Scientist: The target is UDP-4-amino-4,6-dideoxy-N-acetyl-beta-L-altrosamine N-acetyltransferase from Bacillota.

Target sequence: MMETDRIEGNRIFLRPMRADDTKDILKWRNNPSVVRRFIYRETVTEADHLKWIREKVDTGLVKQFIITVKDTERGIGSVYLQKIDMENKTAEFGIFIGEDDENGKGLGTEALQLITKYAFEELGIGKLTLRVLEDNKAAKSVYEKNGWVIVPDDCGSVISEGKEVRILAMEKTNG

Starting binder: MKIITLREFREKFPEEFKEIWEEAKNIGGLDAAYEEFYYQLTPFLVKLKREEGVRYVLDIDEFIKEELQ

Modelled complex:
């Protein structure tokens, strides 16, 4: 059934991202509080995002969802799986919540749990990975509390606003 | 430690710059390709430390988007 493409949670649901979400995606991804969590600090353009949709989302190489609050049906951000490798059963996780008034309510944690279950149970993925800047303490804490562990890889560092910040790789395995 | 900008990296390592950018495009598409480019570049800088004894650290507050198109 096509109407069952939603992934239902307690306070949110995830629905597939569509091209008509582009205005909201750009608003969220270019919100300064969100940009600060990415290593790429420039503005994402509509052309950038439409190319991503055409080349990665529409082809199935990326699975991307809108995080939607059930009570209001308000979109607040996005979660996605990229670098999907079905031979090795791996994928990389990404998330951003761009509605500032929705941060700190645990909705990102619920989105993480929902897409993780989808990846393991529906896609047959055996291991999820992510990359996060070490100074993003809140995200690191959420990941660790949800069974993610730091991978002992030397991903290096970057200079961000005059400070050296390490890049962390984390993973979660199915089981 | 030597702090290096993306522009300085391109000037110093033009062939590696091109190769890393092409790989990032294959992985990510344009939006994610910019993010992936940084993630591919930092392991290269770690490798340079082992081989040349110089630890380069990339300054991410400057990007040269128009020069990658």
């Amino acid at each position: 059934m096509m109407e069952t493409d939603r992934i239902e949670g307690n306070r949110i649901f995830l629905r597939p991202m569509r091209a008509d979400d582009t205005k909201d995606i750009l608003k969220w991804r270019n919100n300064p509080s969100v940009v600060r969590r990415f290593i790429y600090r420039e503005t994402v353009t509509e052309a950038d995002h439409l190319k991503w949709i055409r080349e990665k989302v529409d082809t199935g190489l990326v699975k991307q969802f809108i995080i939607t609050v059930k009570d209001t049906e308000r979109g607040i951000g996005s979660v996605y799986l990229q670098k999907i490798d079905m031979e090795n059963k791996t994928a990389e996780f990404g998330i951003f919540i761009g509605e500032d008034d929705e941060n700190g309510k645990g909705l990102g944690t619920e989105a993480l749990q929902l897409i993780t279950k989808y990846a393991f149970e529906e896609l047959g993925i055996g291991k999820l990975t992510l990359r996060v800047l070490e100074d993003n303490k809140a995200a690191k804490s959420v990941y660790e509390k949800n069974g993610w562990v730091i991978v002992p890889d030397d991903c290096g560092s970057v200079i961000s606003e005059g400070k050296e910040v390490r890049i962390l790789a984390m993973e979660k395995t199915n089981g | 430690m030597k702090i290096i900008t993306l522009r300085e990296f391109r000037e110093k390592f033009p062939e590696e710059f091109k190769e890393i950018w092409e790989e990032a495009k294959n992985i990510g598409g344009l939006d994610a390709a910019y993010e992936e480019f940084y993630y591919q570049l930092t392991p290269f800088l770690v490798k340079l430390k082992r081989e040349e004894g110089v630890r380069y650290v990339l300054d991410i507050d400057e990007f040269i988007k128009e020069e990658l198109q």

Every structure and outcome here is computed, not measured.

Binder G28 and G29 graze target K56, while K65 salt-bridges target D48. Do G28D, G29D and K65Y together push predicted affinity up or down?

Colleague: Down, steeply, and no reliable pose emerges. Tyrosine cannot keep the salt bridge, and aspartates may not fit where glycine does, but the effects are inseparable.

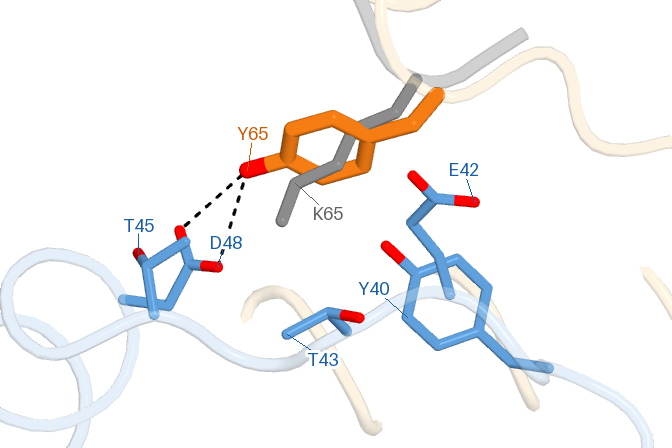
K65Y near target Y40 and D48, with the old side chain gray, the new one orange and target residues blue. Here and below, any dashes link polar atoms that lie close in one sampled model; a bond that most other predictions lack is treated as absent in the text.

Scientist: Binder A32 rests on target W52. I60 contacts target I39, R41, V158 and S160, and pairs backbones with I159. Would swapping the running best for the A32E, I60Q variant improve predicted binding?

Colleague: No, a setback. The binder shifts, though E32 still meets target W52. Q60 keeps the backbone pairing and hydrogen-bonds to target I39 and S160. Polar groups may be poor replacements for this hydrophobic packing.

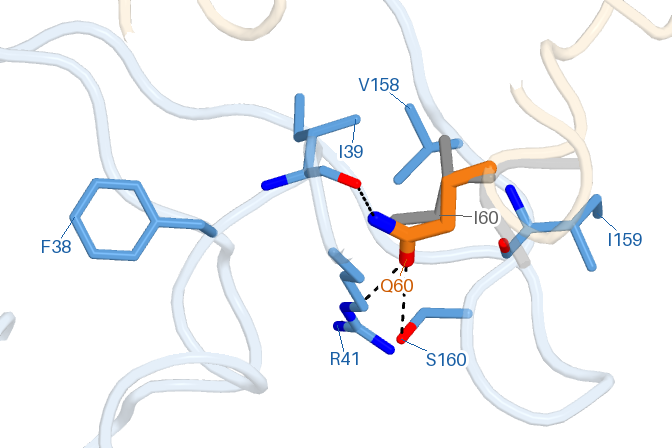
I60Q beside target I39, V158, I159 and S160.

Scientist: Binder D31 touches target V44, E35 hydrogen-bonds to the backbone of target I39 and Y40, and K65 pairs with target D48. Briefly: D31N, E35K, K65A and binding?

Colleague: They impair predicted binding severely, leaving no trustworthy pose. Reversing the charge at 35 could repel nearby target arginines, though the other mutations also remove charges.

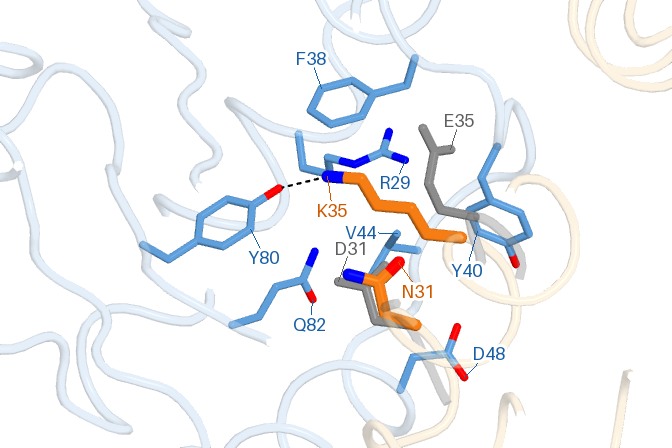
D31N and E35K near target F38, Y40 and V44.

Scientist: Binder I3 lies against target I159, and P43, in helix 3, has no lasting contact. Which direction does modelled binding move with I3K and P43D?

Colleague: Upward, by a lot, making this the running best. K3 still touches target I159, and D43 salt-bridges target R131, replacing binder E36 as its partner. The binder resettles, bringing W21 against target T43 and V44. The new charge pair and removal of a helix proline may both help, though I3K could contribute.

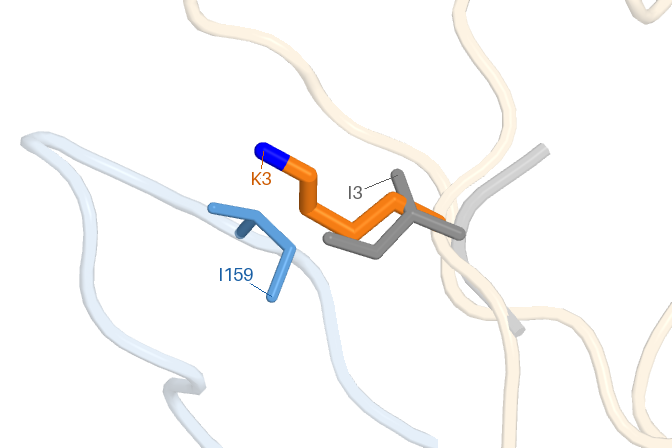
I3K beside target I159.

Scientist: Binder G29 now brushes target V44, H49 and W52. D31 salt-bridges target R29 and hydrogen-bonds to Q64 and S78, while binder F37 has no regular partner. Is G29L, D31Q, F37W a gain-of-affinity combination?

Colleague: No, it greatly reduces predicted affinity. In a displaced pose, L29 meets target W28 and F96, Q31 meets target R37 and F38, and W37 meets target Y40. These apparently cannot compensate for the aspartate's lost polar network.

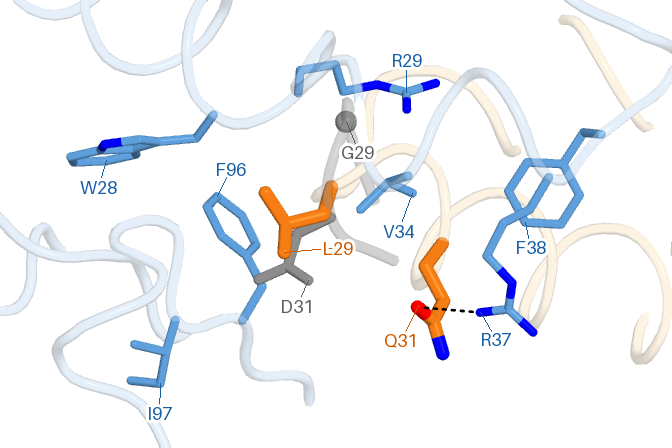
D31Q and G29L near target W28, R37 and F96, with the old binder overlaid on the new pose.

Scientist: Binder D31 holds that network, and D61 hydrogen-bonds to the backbone of target E161 and G162. Is the D31I, D61Q variant worse at binding than the running best?

Colleague: Yes, it is predicted to be much worse. The binder moves, leaving I31 on target V44 and Q61 scarcely reaching target I159. I suspect D31I, since isoleucine's side chain cannot hydrogen-bond.

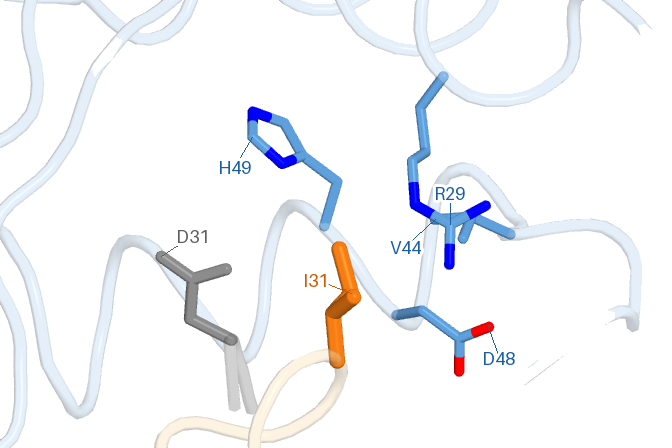
D31I near target R29 and V44, with the old binder overlaid on the new pose.

Scientist: Binder Y39 lies against target R131 and I167, hydrogen-bonding to the R131 backbone. F63 touches target R37, I39 and Y40, and L68 touches target Y40 and T43. I'd welcome your opinion on whether Y39F, F63W and L68A push affinity up or down.

Colleague: Neither direction, the predictions suggest, so the running best stays. F39 keeps the packing without the hydrogen bond, W63 touches only target I39, and A68 loses contact. The lost interactions look dispensable, unless opposing effects cancel.

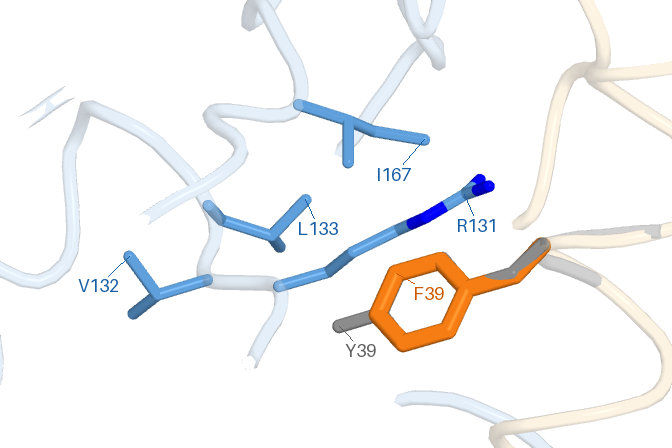
Y39F beside target R131 and I167.

Scientist: Binder E36 salt-bridges target K83 but sits near the like-charged E92. D61 still holds the target's E161 loop, and F63 touches target R37, I39 and Y40. Would swapping in E36Y, D61Q and F63T improve our hit?

Colleague: Yes, a predicted improvement, and all three carry forward. Y36 hydrogen-bonds to target Q82 and E92 and lies against K83. Q61 keeps the bond to target E161, and T63 lets go, while binder L6, F17 and W21 gain contact with target Y40. Removing acids near the target's glutamates plausibly relieves repulsion, but no mutation earns sole credit.

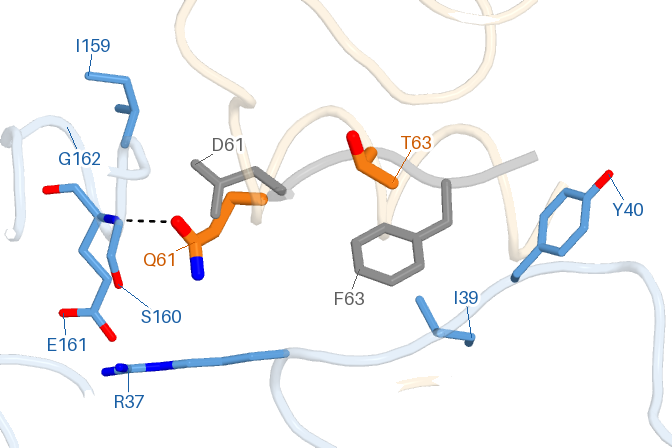
D61Q and F63T near target I39, Y40, S160 and E161.

Scientist: Binder F17 rests on target Y40, while E35 touches target F38 and hydrogen-bonds to Y80. Briefly: F17L, E35K and binding?

Colleague: They badly impair predicted binding, and no dependable pose remains. Lysine at 35 accompanied such a collapse before, which suggests positive charge is unsuitable there. Losing the ring at 17 may add to it.

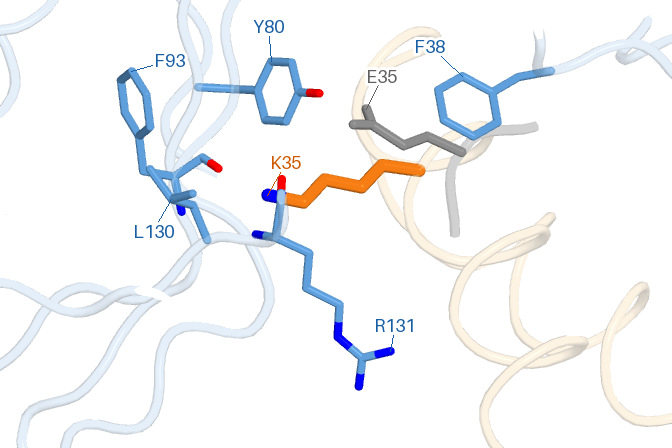
E35K near target F38, Y80 and R131, with the variant overlaid on the earlier pose.

Scientist: Binder R10 hydrogen-bonds to target Y40. I60 contacts target R37 and V158 and pairs backbones with I159. Which direction does predicted binding move with R10Q and I60P?

Colleague: Sharply downward. The binder shifts, and both new residues only skim the target. Proline has no backbone NH and restricts the chain, which probably breaks the pairing, while the shorter Q10 loses its bond.

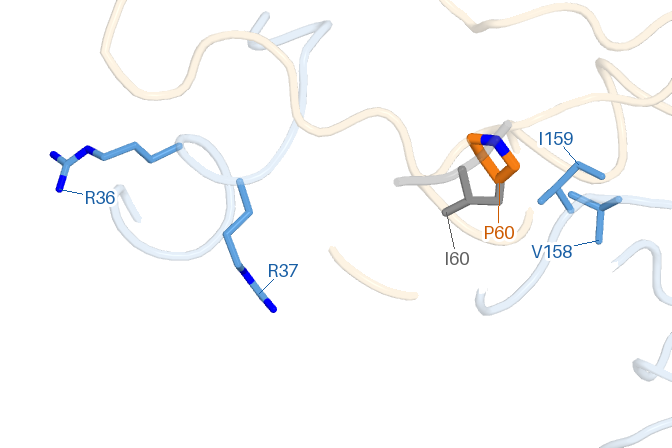
I60P near target R37, V158 and I159.

Scientist: Binder L30 nestles among target I25, L26, V44 and H49. D31 hydrogen-bonds to target Q64 and S78, and E35 to target Y80. Does L30F, D31N, E35Q gain affinity?

Colleague: No, it reduces predicted affinity. F30 keeps target I25 and H49 and reaches M17, S78 and F96. N31 merely touches target Y80, and Q35 disengages. Even similarly shaped amides lose the hydrogen bonds, so the carboxylates may matter, although the larger ring could have displaced them.

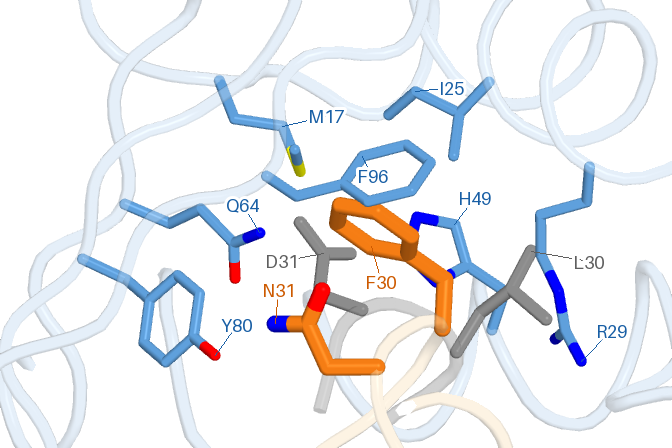
L30F and D31N among target I25, H49, Q64, Y80 and F96.

Scientist: Binder K25 leans on target V44, E35 bonds to target Y80, and R55 salt-bridges target E164. Is the K25M, E35V, R55N variant worse at binding than the running best?

Colleague: Yes, far worse in the prediction. The pose changes, and M25 adds contact with target R29, but V35 and N55 have no stable partners. Giving up their polar interactions likely outweighs the extra packing.

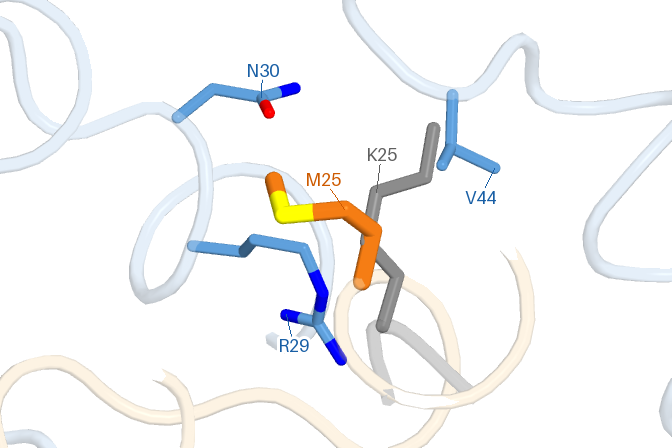
K25M near target R29 and V44, with the old binder overlaid on the new pose.

Scientist: Binder R10 hydrogen-bonds to target Y40, D31 to target Q64 and S78, and Q61 to the backbone of target E161. Do R10F, D31L and Q61S push modelled affinity up or down?

Colleague: Down, a long way. The binder repositions, with F10 against target Y40 and S61 bonding to the backbone of target I159, E161 and G162. L31 finds no partner, again suggesting that a hydrophobic side chain cannot replace this aspartate.

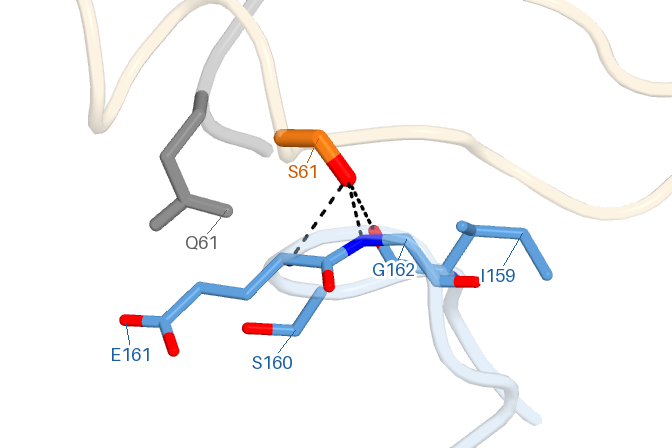
Q61S beside target I159, S160, E161 and G162.

Scientist: Binder L30 fills the pocket around target I25 and H49, and V46 touches target D154. Would the L30V, V46A variant improve our hit?

Colleague: No, a large predicted setback. V30 contacts target V34 instead, and A46 only grazes target D154 to G156. Both side chains shrink, and valine may lack the reach and shape for leucine's pocket.

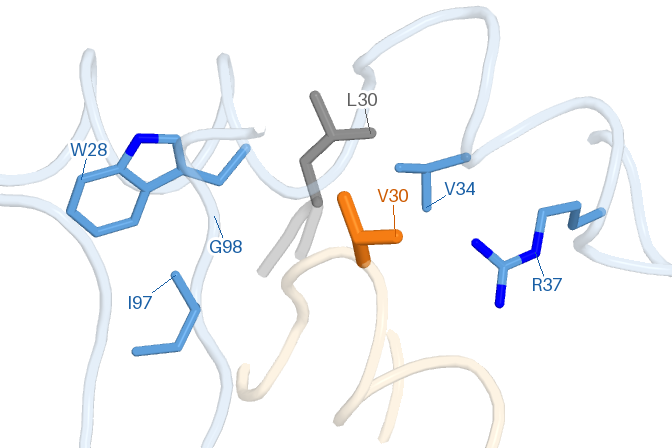
L30V near target W28, V34 and R37, with the old binder overlaid on the new pose.

Scientist: Binder N26 hydrogen-bonds through its backbone to target W52, and F37 rests on target Y40. Briefly: N26K, F37P and binding?

Colleague: They strongly impair predicted binding. K26 keeps the backbone bond, but P37 loses target Y40, as does binder F17. Proline probably distorts helix 3, though lysine near target K56 could also be unfavorable.

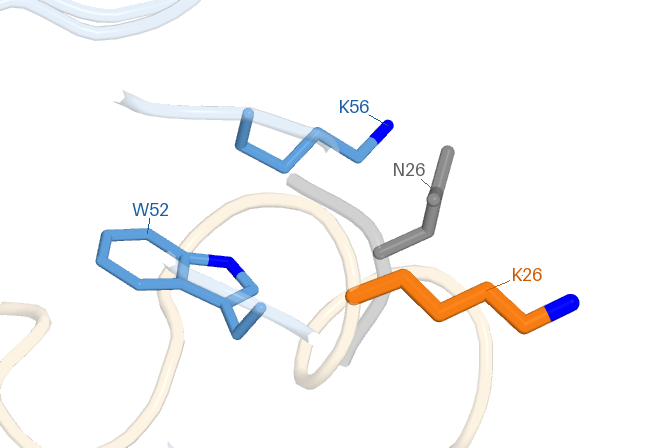
N26K beside target W52 and K56.

Scientist: Binder G29 lightly touches target V44, H49 and W52, next to L30 in its pocket. Which direction does binding move with G29A and L30F?

Colleague: Downward, with a large predicted loss. The binder slides, putting A29 against target W28 and F96, and F30 against target R29, V34 and V35. Phenylalanine stayed near the pocket in the earlier variant, so perhaps this turn needs glycine's small size or backbone freedom.

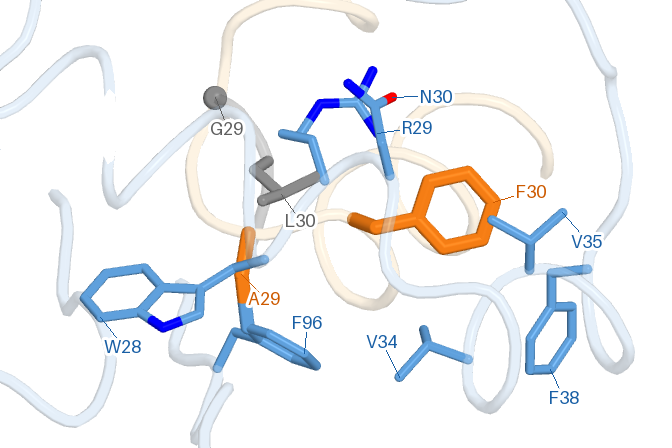
L30F and G29A near target W28, R29, V34 and F96, with the old binder overlaid on the new pose.

Scientist: Binder L30 sits in that same pocket, and Q61 lies along target S160 and E161. Is L30Y with Q61F a gain-of-affinity pair?

Colleague: No, predicted affinity falls heavily. In an altered pose, Y30 lies out by target D48, F61 disengages, and binder L6, F17 and W21 leave target Y40. Tyrosine may fit the pocket poorly, and phenylalanine cannot supply glutamine's hydrogen bond.

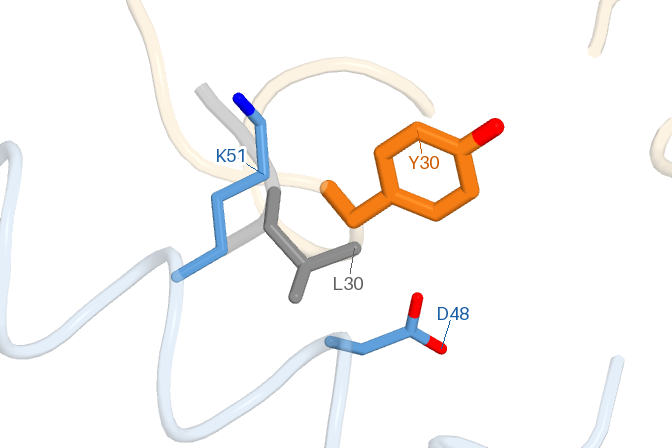
L30Y near target D48 and K51, with the old binder overlaid on the new pose.

Scientist: Binder Y38 covers target R37, F38 and I39, hydrogen-bonding to the I39 backbone, and E67 salt-bridges target R41. Is the Y38D, E67D variant worse at binding than the running best?

Colleague: Yes, it is predicted to be much worse. The binder shifts. D38 gains a salt bridge to target R37 but gives up the ring's packing. D67 keeps a backbone bond to target R41 but loses the salt bridge, perhaps because it is shorter.

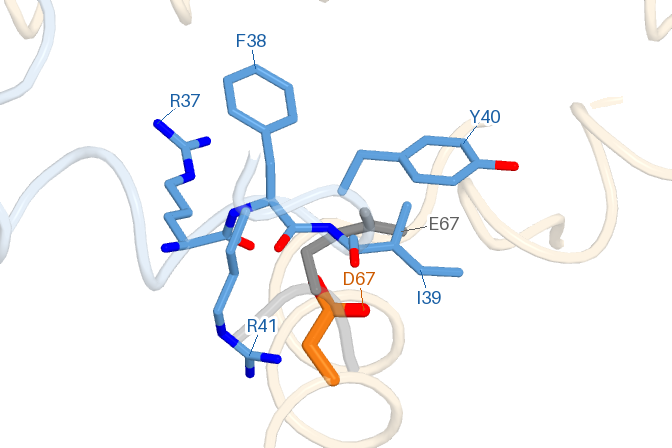
E67D near target F38, I39 and R41.

Scientist: Which design comes out best overall?

Colleague: The one carrying I3K, E36Y, P43D, D61Q and F63T. It is predicted to bind far better than the start, with a confidently modelled interface.

Its sequence: MKKITLREFREKFPEEFKEIWEEAKNIGGLDAAYEYFYYQLTDFLVKLKREEGVRYVLDIQETIKEELQ

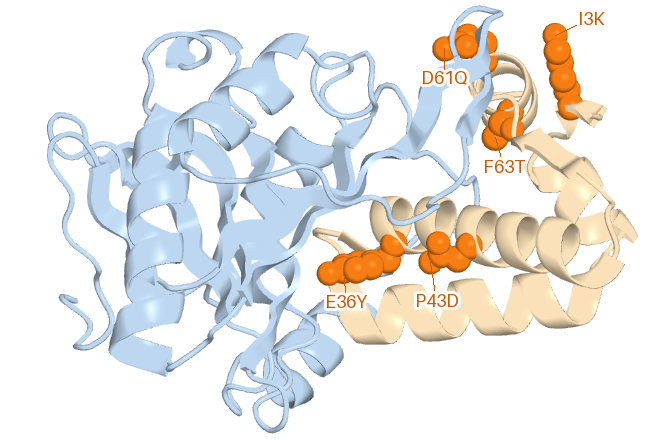
The whole final complex, with the target pale blue, the binder pale orange and side chains that differ from the start as orange spheres.

Scientist: What does this target want from a binder?

Colleague: Mutations always came in groups, so individual preferences are inferred. The predictions favor a binder loop with glycine at 29, leucine at 30 for the pocket around target I25 and H49, and aspartate at 31 for target Q64 and S78.

Along helix 3, they favor E35 for target Y80, a neutral tyrosine at 36 beside target E92, and D43 opposite target R131. Aromatic rings at 37 and 38 cover the target's R37 to Y40 loop, helped by binder F17 and W21, and either tyrosine or phenylalanine appears to serve at 39.

Binder L58 and I60 pair backbones with target I159, while R55 and E67 supply complementary charges for target E164 and R41. The predictions disfavor lysine at 35, hydrophobic residues at 31, proline at 37 or 60, and replacing G29 or L30.